# Fitting a minibinder to pyridoxal reductase

How do you cover a greasy protein surface without stranding the polar groups within it? This site on chloroplastic pyridoxal reductase (PLR1) from Arabidopsis thaliana mixes leucines, isoleucines and aromatic rings with side chains and loop backbone that need hydrogen-bond partners once water is displaced.

The target sequence: CSNNTSNITTFKPLKLPLFWPWQKVKMGPLSVSPMGFGTWAWGNQLLWGYQTSMDDQLQQAFELALENGINLFDTADSYGTGRLNGQSERLLGKFIKESQGLKGKQNEVVVATKFAAYPWRLTSGQFVNACRASLDRLQIDQLGIGQLHWSTASYAPLQELVLWDGLVQMYEKGLVRAVGVSNYGPQQLVKIHDYLKTRGVPLCSAQVQFSLLSMGKEQLEIKSICDELGIRLISYSPLGLGMLTGKYSSSKLPTGPRSLLFRQILPGLEPLLLALSEIAKKRGKTMPQVAINWCICKGTVPIPGIKSVRHVEDNLGALGWKLTNDEQLQLEYAAKESPKSMIQNIFQTR

The starting minibinder, 93 residues long: MKIRVEIRVESDDPEVLRYIALLIKWLVEEISKKYGVKVEVEIEERDGELRIRVEIEGDNPEALEKALQELLFRIMYLALELGAEVEIRIERE

The two are predicted to dock like this:
Amino acid sequence: CSNNTSNITTFKPLKLPLFWPWQKVKMGPLSVSPMGFGTWAWGNQLLWGYQTSMDDQLQQAFELALENGINLFDTADSYGTGRLNGQSERLLGKFIKESQGLKGKQNEVVVATKFAAYPWRLTSGQFVNACRASLDRLQIDQLGIGQLHWSTASYAPLQELVLWDGLVQMYEKGLVRAVGVSNYGPQQLVKIHDYLKTRGVPLCSAQVQFSLLSMGKEQLEIKSICDELGIRLISYSPLGLGMLTGKYSSSKLPTGPRSLLFRQILPGLEPLLLALSEIAKKRGKTMPQVAINWCICKGTVPIPGIKSVRHVEDNLGALGWKLTNDEQLQLEYAAKESPKSMIQNIFQTR
Amino acid sequence: MKIRVEIRVESDDPEVLRYIALLIKWLVEEISKKYGVKVEVEIEERDGELRIRVEIEGDNPEALEKALQELLFRIMYLALELGAEVEIRIERE
């Protein structure tokens, strides 16, 4: 058995946490780690290759995140495909319940889930029942954050008011500690904030695609509104579905449907990928760590996905340090020179 | 010029499939307007599967590629958000 003891014997400092408790960020009444993890790959068979045989590794990855101070986990009632509908929430609930490190302290995990704005959810009571179904799948009594998954303003504005009322009721009934939204654009974000405020419900979080590949004028406007109104921005797809990892090239594409997006976007990303690589080398970090750290430096809470223990180990290395202002500007310039960027979710409003 | 896109979407919930079909119809109309391209869509539902055929046609190759890029991104995120399996095939002429 080969031990890497020479590295151990030359490394003598105290083991320090990846981040200190005062580096946690506020989301309304919640104190969350500066990075969370998303669970959208849990139960997605074709796009992400999920199989139930992976559950033990996913559980180990979850435990690793907890051991390193992560307390924010984002899921949704729509995650899981085919027979695995709802599987993401069920797995997260199982892992929380079975965790020995959380025994008696399960409430210290901030579970954020999302309730799909399906057209058959036409009353606030139906929306509240969606929350209760999520709590049942998660096997917990209260969510950290209950989120409306997308706005219906573009095609069913009257439904949206019903869904907003549902969020108010979830909060008033104590089913959620905090309320948030996902995929809200600048105009609709202000509207829901004001609606909830008049009903005594703070809007604590907004979740959008935000990364070095998704920082255009609209996304920056959303960030600015969040800062002004005291809303914490959660960044999804902080690695651009893997485009910012350095793992892929025009001759080395991912399998499955992502290859189509990568073929179209990746050739134009060379300046950004080079800047990421250069900064990663200079800092002794990986390209994913630099990209995620950038999101943290912008004041957002990124939620990269959990797919394996190795991926979680790497992503945790985004914590405990900060890009300099010059490094951030270098990355932002390289991103703006890219002829291609990520396109927003179909559900993101104006 | 023409680009043909065949999309297969699978879900155990037929209401989710019908919702996806409506969203794709809405999406193709928005793409047609945004890029000034002609878009035709045919949607078939069968046994837990949608088969969607989209034809994008126009005189400007750059507009056609931007329209295709937007269609692909939005369908990908739609499938992720709604927990649907998706396969996509593209043919260029």

The binder meets the site with two helices and a strand, and each design adds mutations to the current lead, the best design so far. All structures and changes in binding described here are computed, not measured.

## The second helix and its neighboring strand

Carrying Gln69→Met, the binder forms a predicted interaction with the target that roughly matches that of the starting design. On the second helix, Gln69 rests against the target's Ile265 and Ile343. Methionine keeps the first and trades the second for target Gln264, apparently an even exchange. The mutation is dropped.

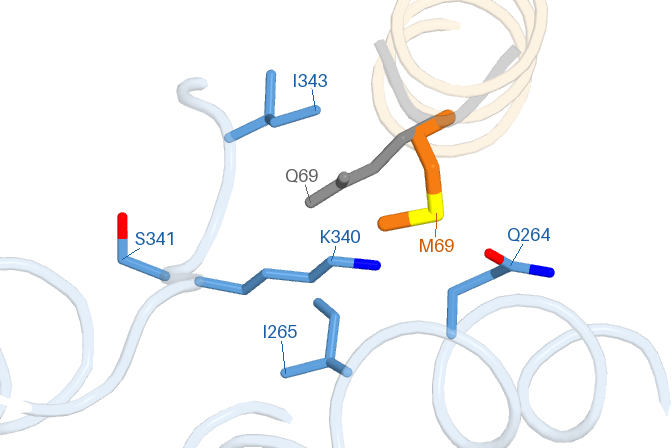
Gln69→Met near target Gln264, Ile265 and Ile343, with the old side chain gray, the new one orange and target residues blue. Only one of the repeated predictions is pictured each time, with dashes for its possible hydrogen bonds; only those that persist from model to model count as bonds in the text.

The Lys66→Leu/Gln69→Glu variant's modelled engagement with the target likely remains steady. Glu69 forms a salt bridge with the target's Lys340, which Leu66 also grazes, whereas Lys66 has no stable partner. Together these bring no clear gain, and the starting design remains the current lead.

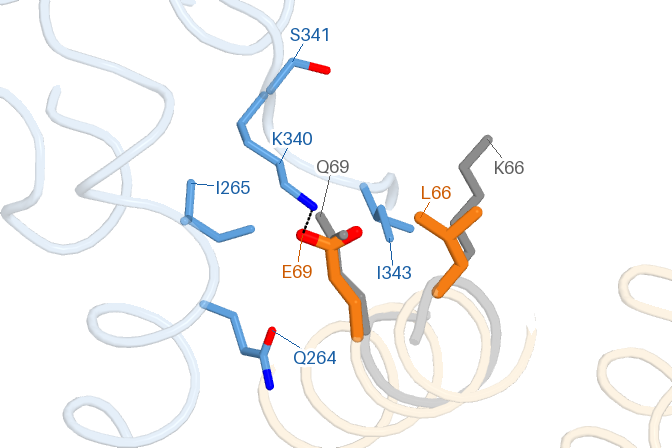
Lys66→Leu/Gln69→Glu with target Ile265, Lys340 and Ile343.

For the binder in complex with the target, Glu70→Ile/Tyr77→Lys/Glu81→Phe is predicted to reduce affinity sharply. Position 70 touches target Ile343 either way. Lys77 keeps tyrosine's hydrogen bond to the target's Ser237 but loses the one to Gln209, along with the ring's packing. Phe81 cannot make glutamate's side-chain hydrogen bonds to target His149, Asn183 and Asn345. Leaving those polar groups unpaired is a plausible cost, though the mutations are not tested separately. None is kept.

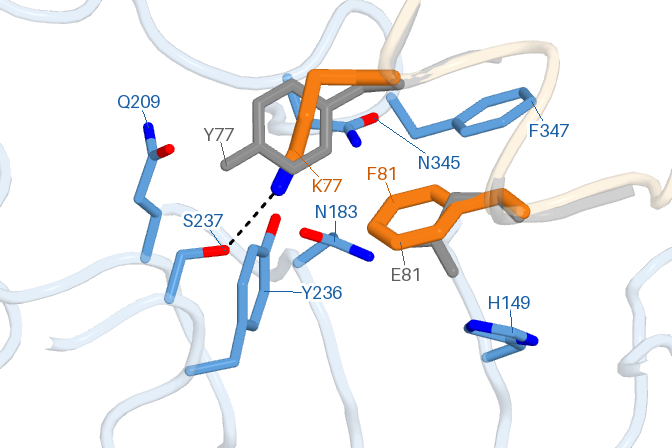
Tyr77→Lys/Glu81→Phe among target His149, Asn183, Gln209, Ser237 and Asn345.

Consider Glu70→Met, which tends to improve predicted binding and becomes the current lead. Glutamate lies against the target's Ile343, while methionine only brushes it, and the binder's Arg74 loses a hydrogen bond to the backbone of target Asn345. The contacts alone do not explain the gain. Perhaps it helps to remove a charge from beside a hydrophobic side chain.

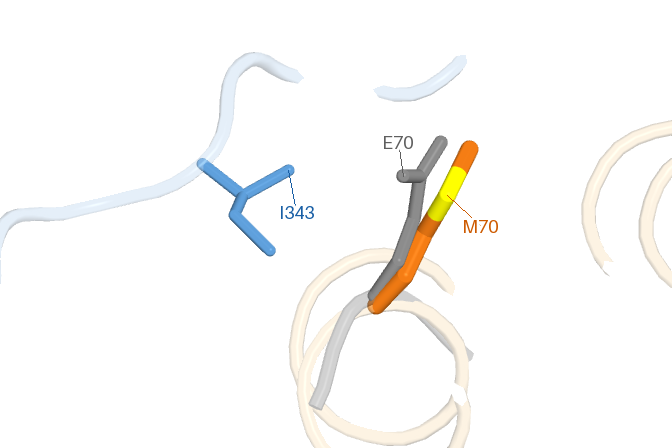
Glu70→Met beside target Ile343.

In the model, Val86→Ile renders the binder about as sticky toward the target as before. On the strand, valine skims the target's Leu46 and Pro257, and the larger isoleucine settles onto the proline. Some second-helix packing is lost, including binder Met76 against target Leu261, which may offset the closer fit. Valine stays.

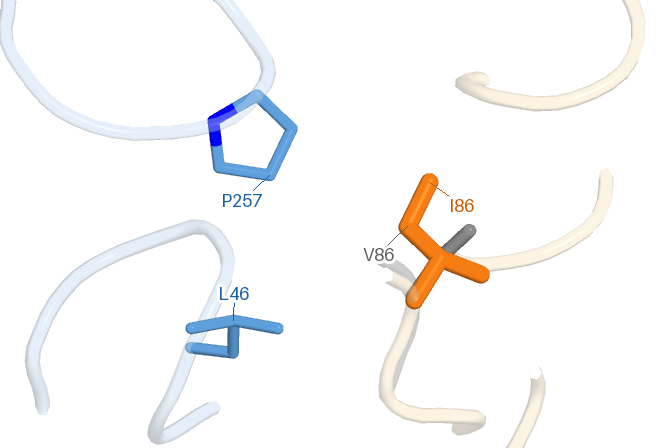
Val86→Ile with target Leu46 and Pro257.

## Where the helices meet the target's C-terminal loop

Carrying Gln69→Glu/Met70→Glu/Tyr77→Trp, the binder is expected to interact more weakly than the current lead does. Glu69 pairs with target Lys340, and Glu70 undoes the earlier improvement. Trp77 still lies against the target's Gln209 and Tyr236, but exchanges tyrosine's hydrogen bonds to Gln209 and Ser237 for one to the backbone of Ile343. Both the missing hydroxyl and the restored charge could contribute, and the design is set aside.

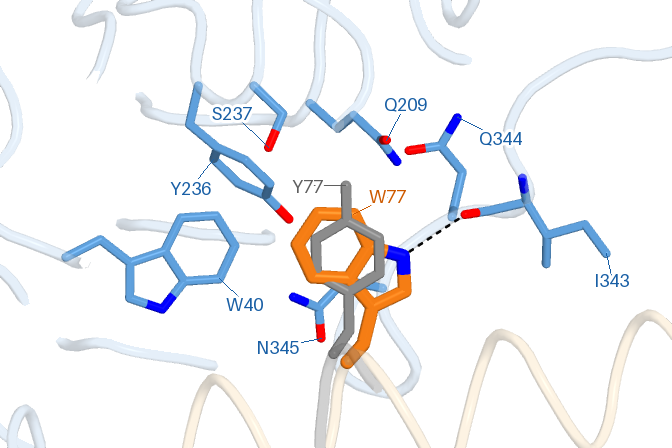
Tyr77→Trp among target Gln209, Tyr236, Ser237 and Ile343.

The Leu23→Ile/Gln69→Glu/Met70→Glu variant's computed engagement likely fades a great deal, so the current lead holds. Glu69 again reaches target Lys340, and Glu70 sits on target Ile343. On the first helix, Ile23 keeps leucine's contact with target Phe347, but nearby binder Tyr19 stops packing against target Trp150. Isoleucine branches close to the backbone and may fit this helix less well, although its effect is not isolated.

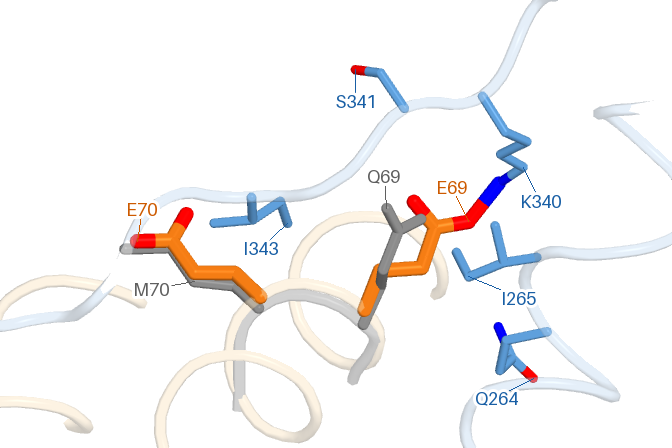
Gln69→Glu/Met70→Glu with target Gln264, Ile265, Lys340 and Ile343.

Within the complex, Gln69→Glu/Met70→Glu/Leu78→Phe is a strongly affinity-reducing change by prediction, and it is discarded. Leu78 touches the target's Ile346 and Phe347, whereas phenylalanine keeps only Ile346. Glu69 now pairs with target Arg263, Glu70 makes only glancing contacts, and binder Tyr19 again loses its packing on target Trp150. Such scattered changes suggest that the whole binder shifts, possibly to accommodate the ring.

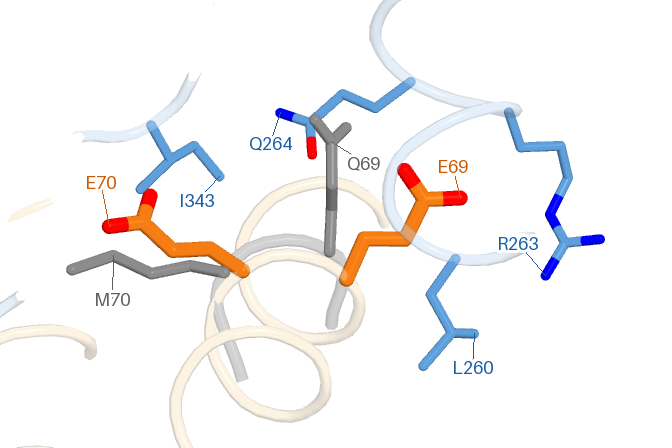
Gln69→Glu/Met70→Glu near target Arg263, Gln264 and Ile343, with the old binder overlaid on the new pose.

Take Gln69→Glu/Met70→Glu/Leu82→Phe, which tends to worsen predicted binding severely. In the current lead, Leu82 ends the second helix against the target's Tyr118 and Trp150. A phenyl ring might crowd those aromatics, but this design cannot be placed reliably on the target, so its contacts offer no explanation. It goes no further.

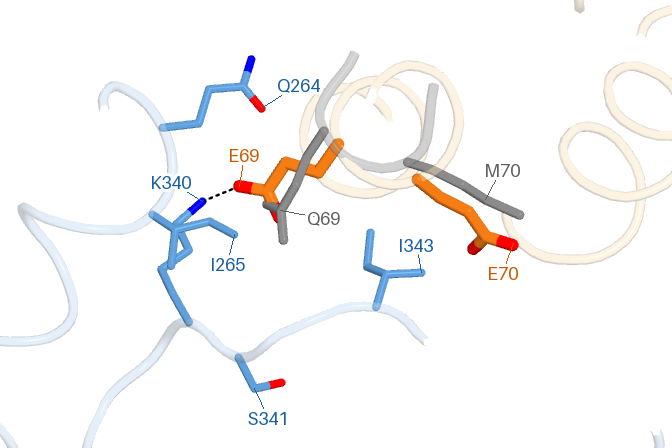
Gln69→Glu/Met70→Glu with target Ile265, Lys340 and Ile343.

On its own, Gln69→Glu makes the binder stickier toward the target in the model, giving a new current lead that retains Met70. Glutamate gives up glutamine's contact with target Ile343, keeps Ile265, and adds Gln264 and the salt bridge to Lys340. The binder's Arg92 also gains a hydrogen bond to target Gln264. Charge pairing probably helps, though context matters, since the same bridge brings no gain alongside Leu66 and Glu70. The preceding losses now seem more likely to stem from the accompanying mutations.

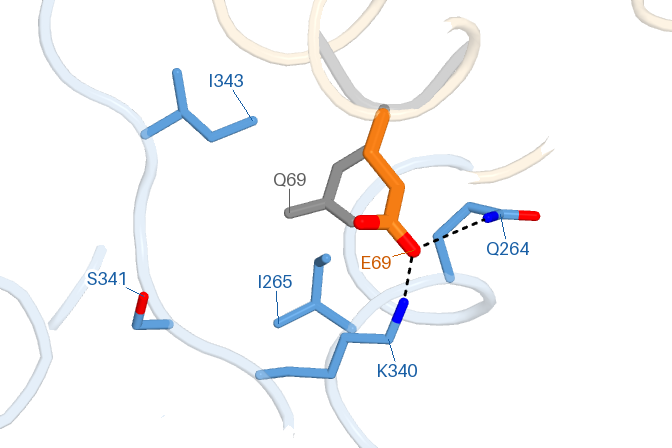
Gln69→Glu beside target Gln264, Ile265 and Lys340.

With Lys66→Ala/Met70→Glu, the binder forms a predicted interaction far weaker than that of the current lead. Neither residue at position 66 has a lasting target contact, and both residues at 70 rest on target Ile343. Binder Val86 loses touch with target Leu47, but that hardly explains so large a drop. Neither mutation is kept.

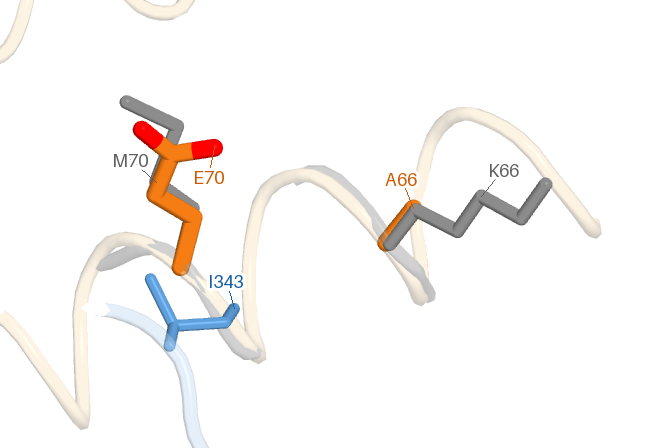
Lys66→Ala/Met70→Glu with target Ile343.

The Met70→Glu/Arg89→Glu variant's engagement likely fades in the calculation, leaving the current lead in place. Strand position 89 has no regular target partner with either charge. Glu70 lies on target Ile343, and binder Arg74 regains its hydrogen bond to the backbone of target Asn345. The result fits a penalty for glutamate at 70, although the charge reversal at 89 could also matter.

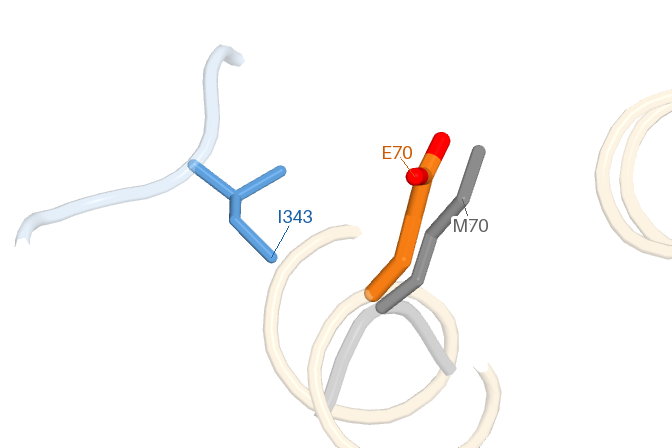
Met70→Glu beside target Ile343.

## The first helix and the loops around the site

For the bound complex, Glu15→Arg/Met76→Leu/Glu85→Asp is predicted to enhance affinity, and all three mutations enter the current lead. Arg15 takes over glutamate's contact with target Trp120, where a positive charge may better suit the electron-rich ring. Leu76 keeps methionine's contacts with the target's Pro257 and Leu261 but loses Leu47. The shorter Asp85 retains hydrogen bonds to target Thr81 and the Leu46 backbone, while giving up Gln45. No new partner accounts for the gain, and no single mutation can take the credit.

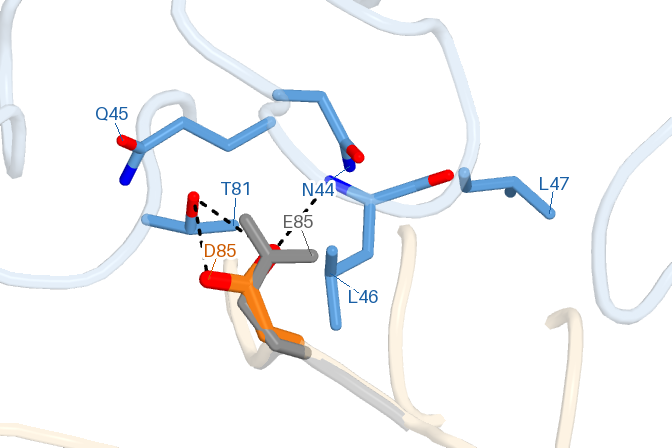
Glu85→Asp with target Gln45, Leu46 and Thr81.

Consider Tyr19→Phe/Leu76→Phe, which tends to leave predicted binding about where it is. Without the hydroxyl, position 19 loses its hydrogen bonds to target Trp150 and Tyr155, and the ring lies against Pro119, Tyr155 and Phe347. Phe76 leaves the target's Pro257 but reaches Leu47, Leu241 and Arg258. A loss at one position may cancel a gain at the other, or both may be neutral. The current lead is unchanged.

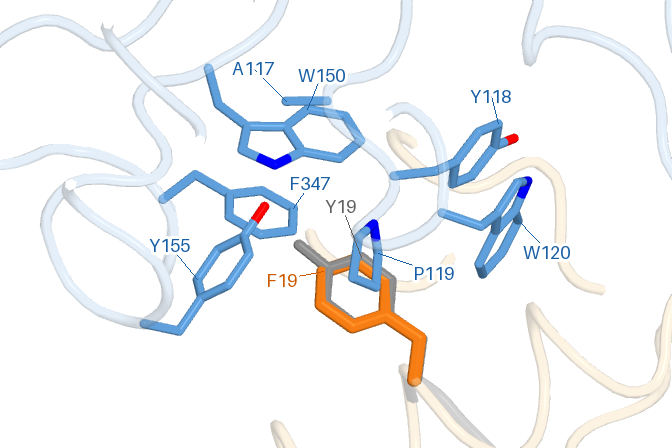
Tyr19→Phe among target Tyr118, Pro119, Trp150, Tyr155 and Phe347.

Arg15→Tyr/Gly83→Asn is expected to render the binder less sticky toward the target, and it is not adopted. Tyr15, like arginine, rests on target Trp120. In the loop after the second helix, Asn83 turns glycine's light touch into hydrogen bonds with the backbone of target Gly80 and Thr81. However, binder Asp12 loses its hydrogen bond to the backbone of target Arg83, and binder Val16 and Tyr19 lose some aromatic packing. Making room for asparagine may disturb the first helix, or the loss of arginine may be the cost.

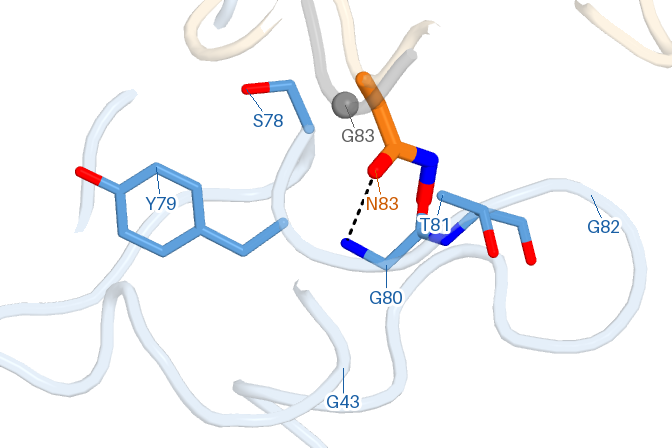
Gly83→Asn beside target Ser78, Gly80, Thr81 and Gly82.

## The whole interface

The best design carries Glu15→Arg/Gln69→Glu/Glu70→Met/Met76→Leu/Glu85→Asp. It is predicted to bind far better than the start, with a confidently modelled interface.

Its sequence: MKIRVEIRVESDDPRVLRYIALLIKWLVEEISKKYGVKVEVEIEERDGELRIRVEIEGDNPEALEKALEMLLFRILYLALELGADVEIRIERE

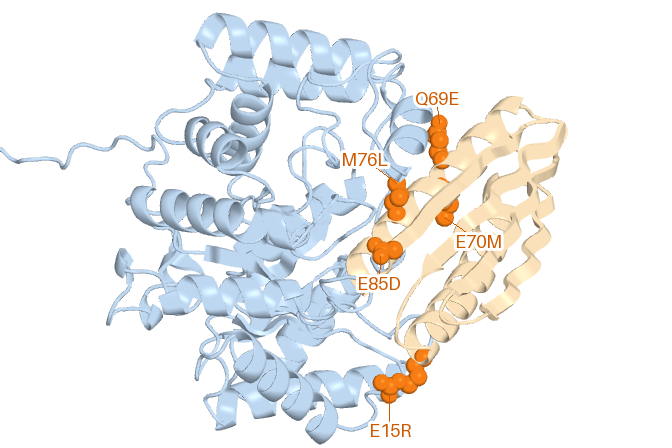
The final complex, with the target pale blue, the binder pale orange and the side chains that differ from the start as orange spheres.

The predictions favor a second helix that satisfies the site's polar groups. Binder Tyr77 offers a ring for packing and a hydroxyl for target Gln209 and Ser237, while binder Glu81 supplies a carboxylate for target His149, Asn183 and Asn345. Around them, the binder's Phe73 and leucines at 72, 76, 78, 80 and 82 cover hydrophobic surface. Earlier in that helix, the best-isolated gains come from glutamate at 69, facing target Lys340, and methionine in place of glutamate at 70.

On the first helix, the favored design sets Arg15, Val16, Tyr19 and Leu23 against target aromatics, and on the strand Asp85 hydrogen-bonds to the target's loops. The predictions argue against glutamate at binder position 70. More tentatively, because these mutations appear only in combinations, they also discourage replacing Tyr77 or Glu81, placing phenylalanine at 78 or 82, and using isoleucine at 23 or asparagine at 83.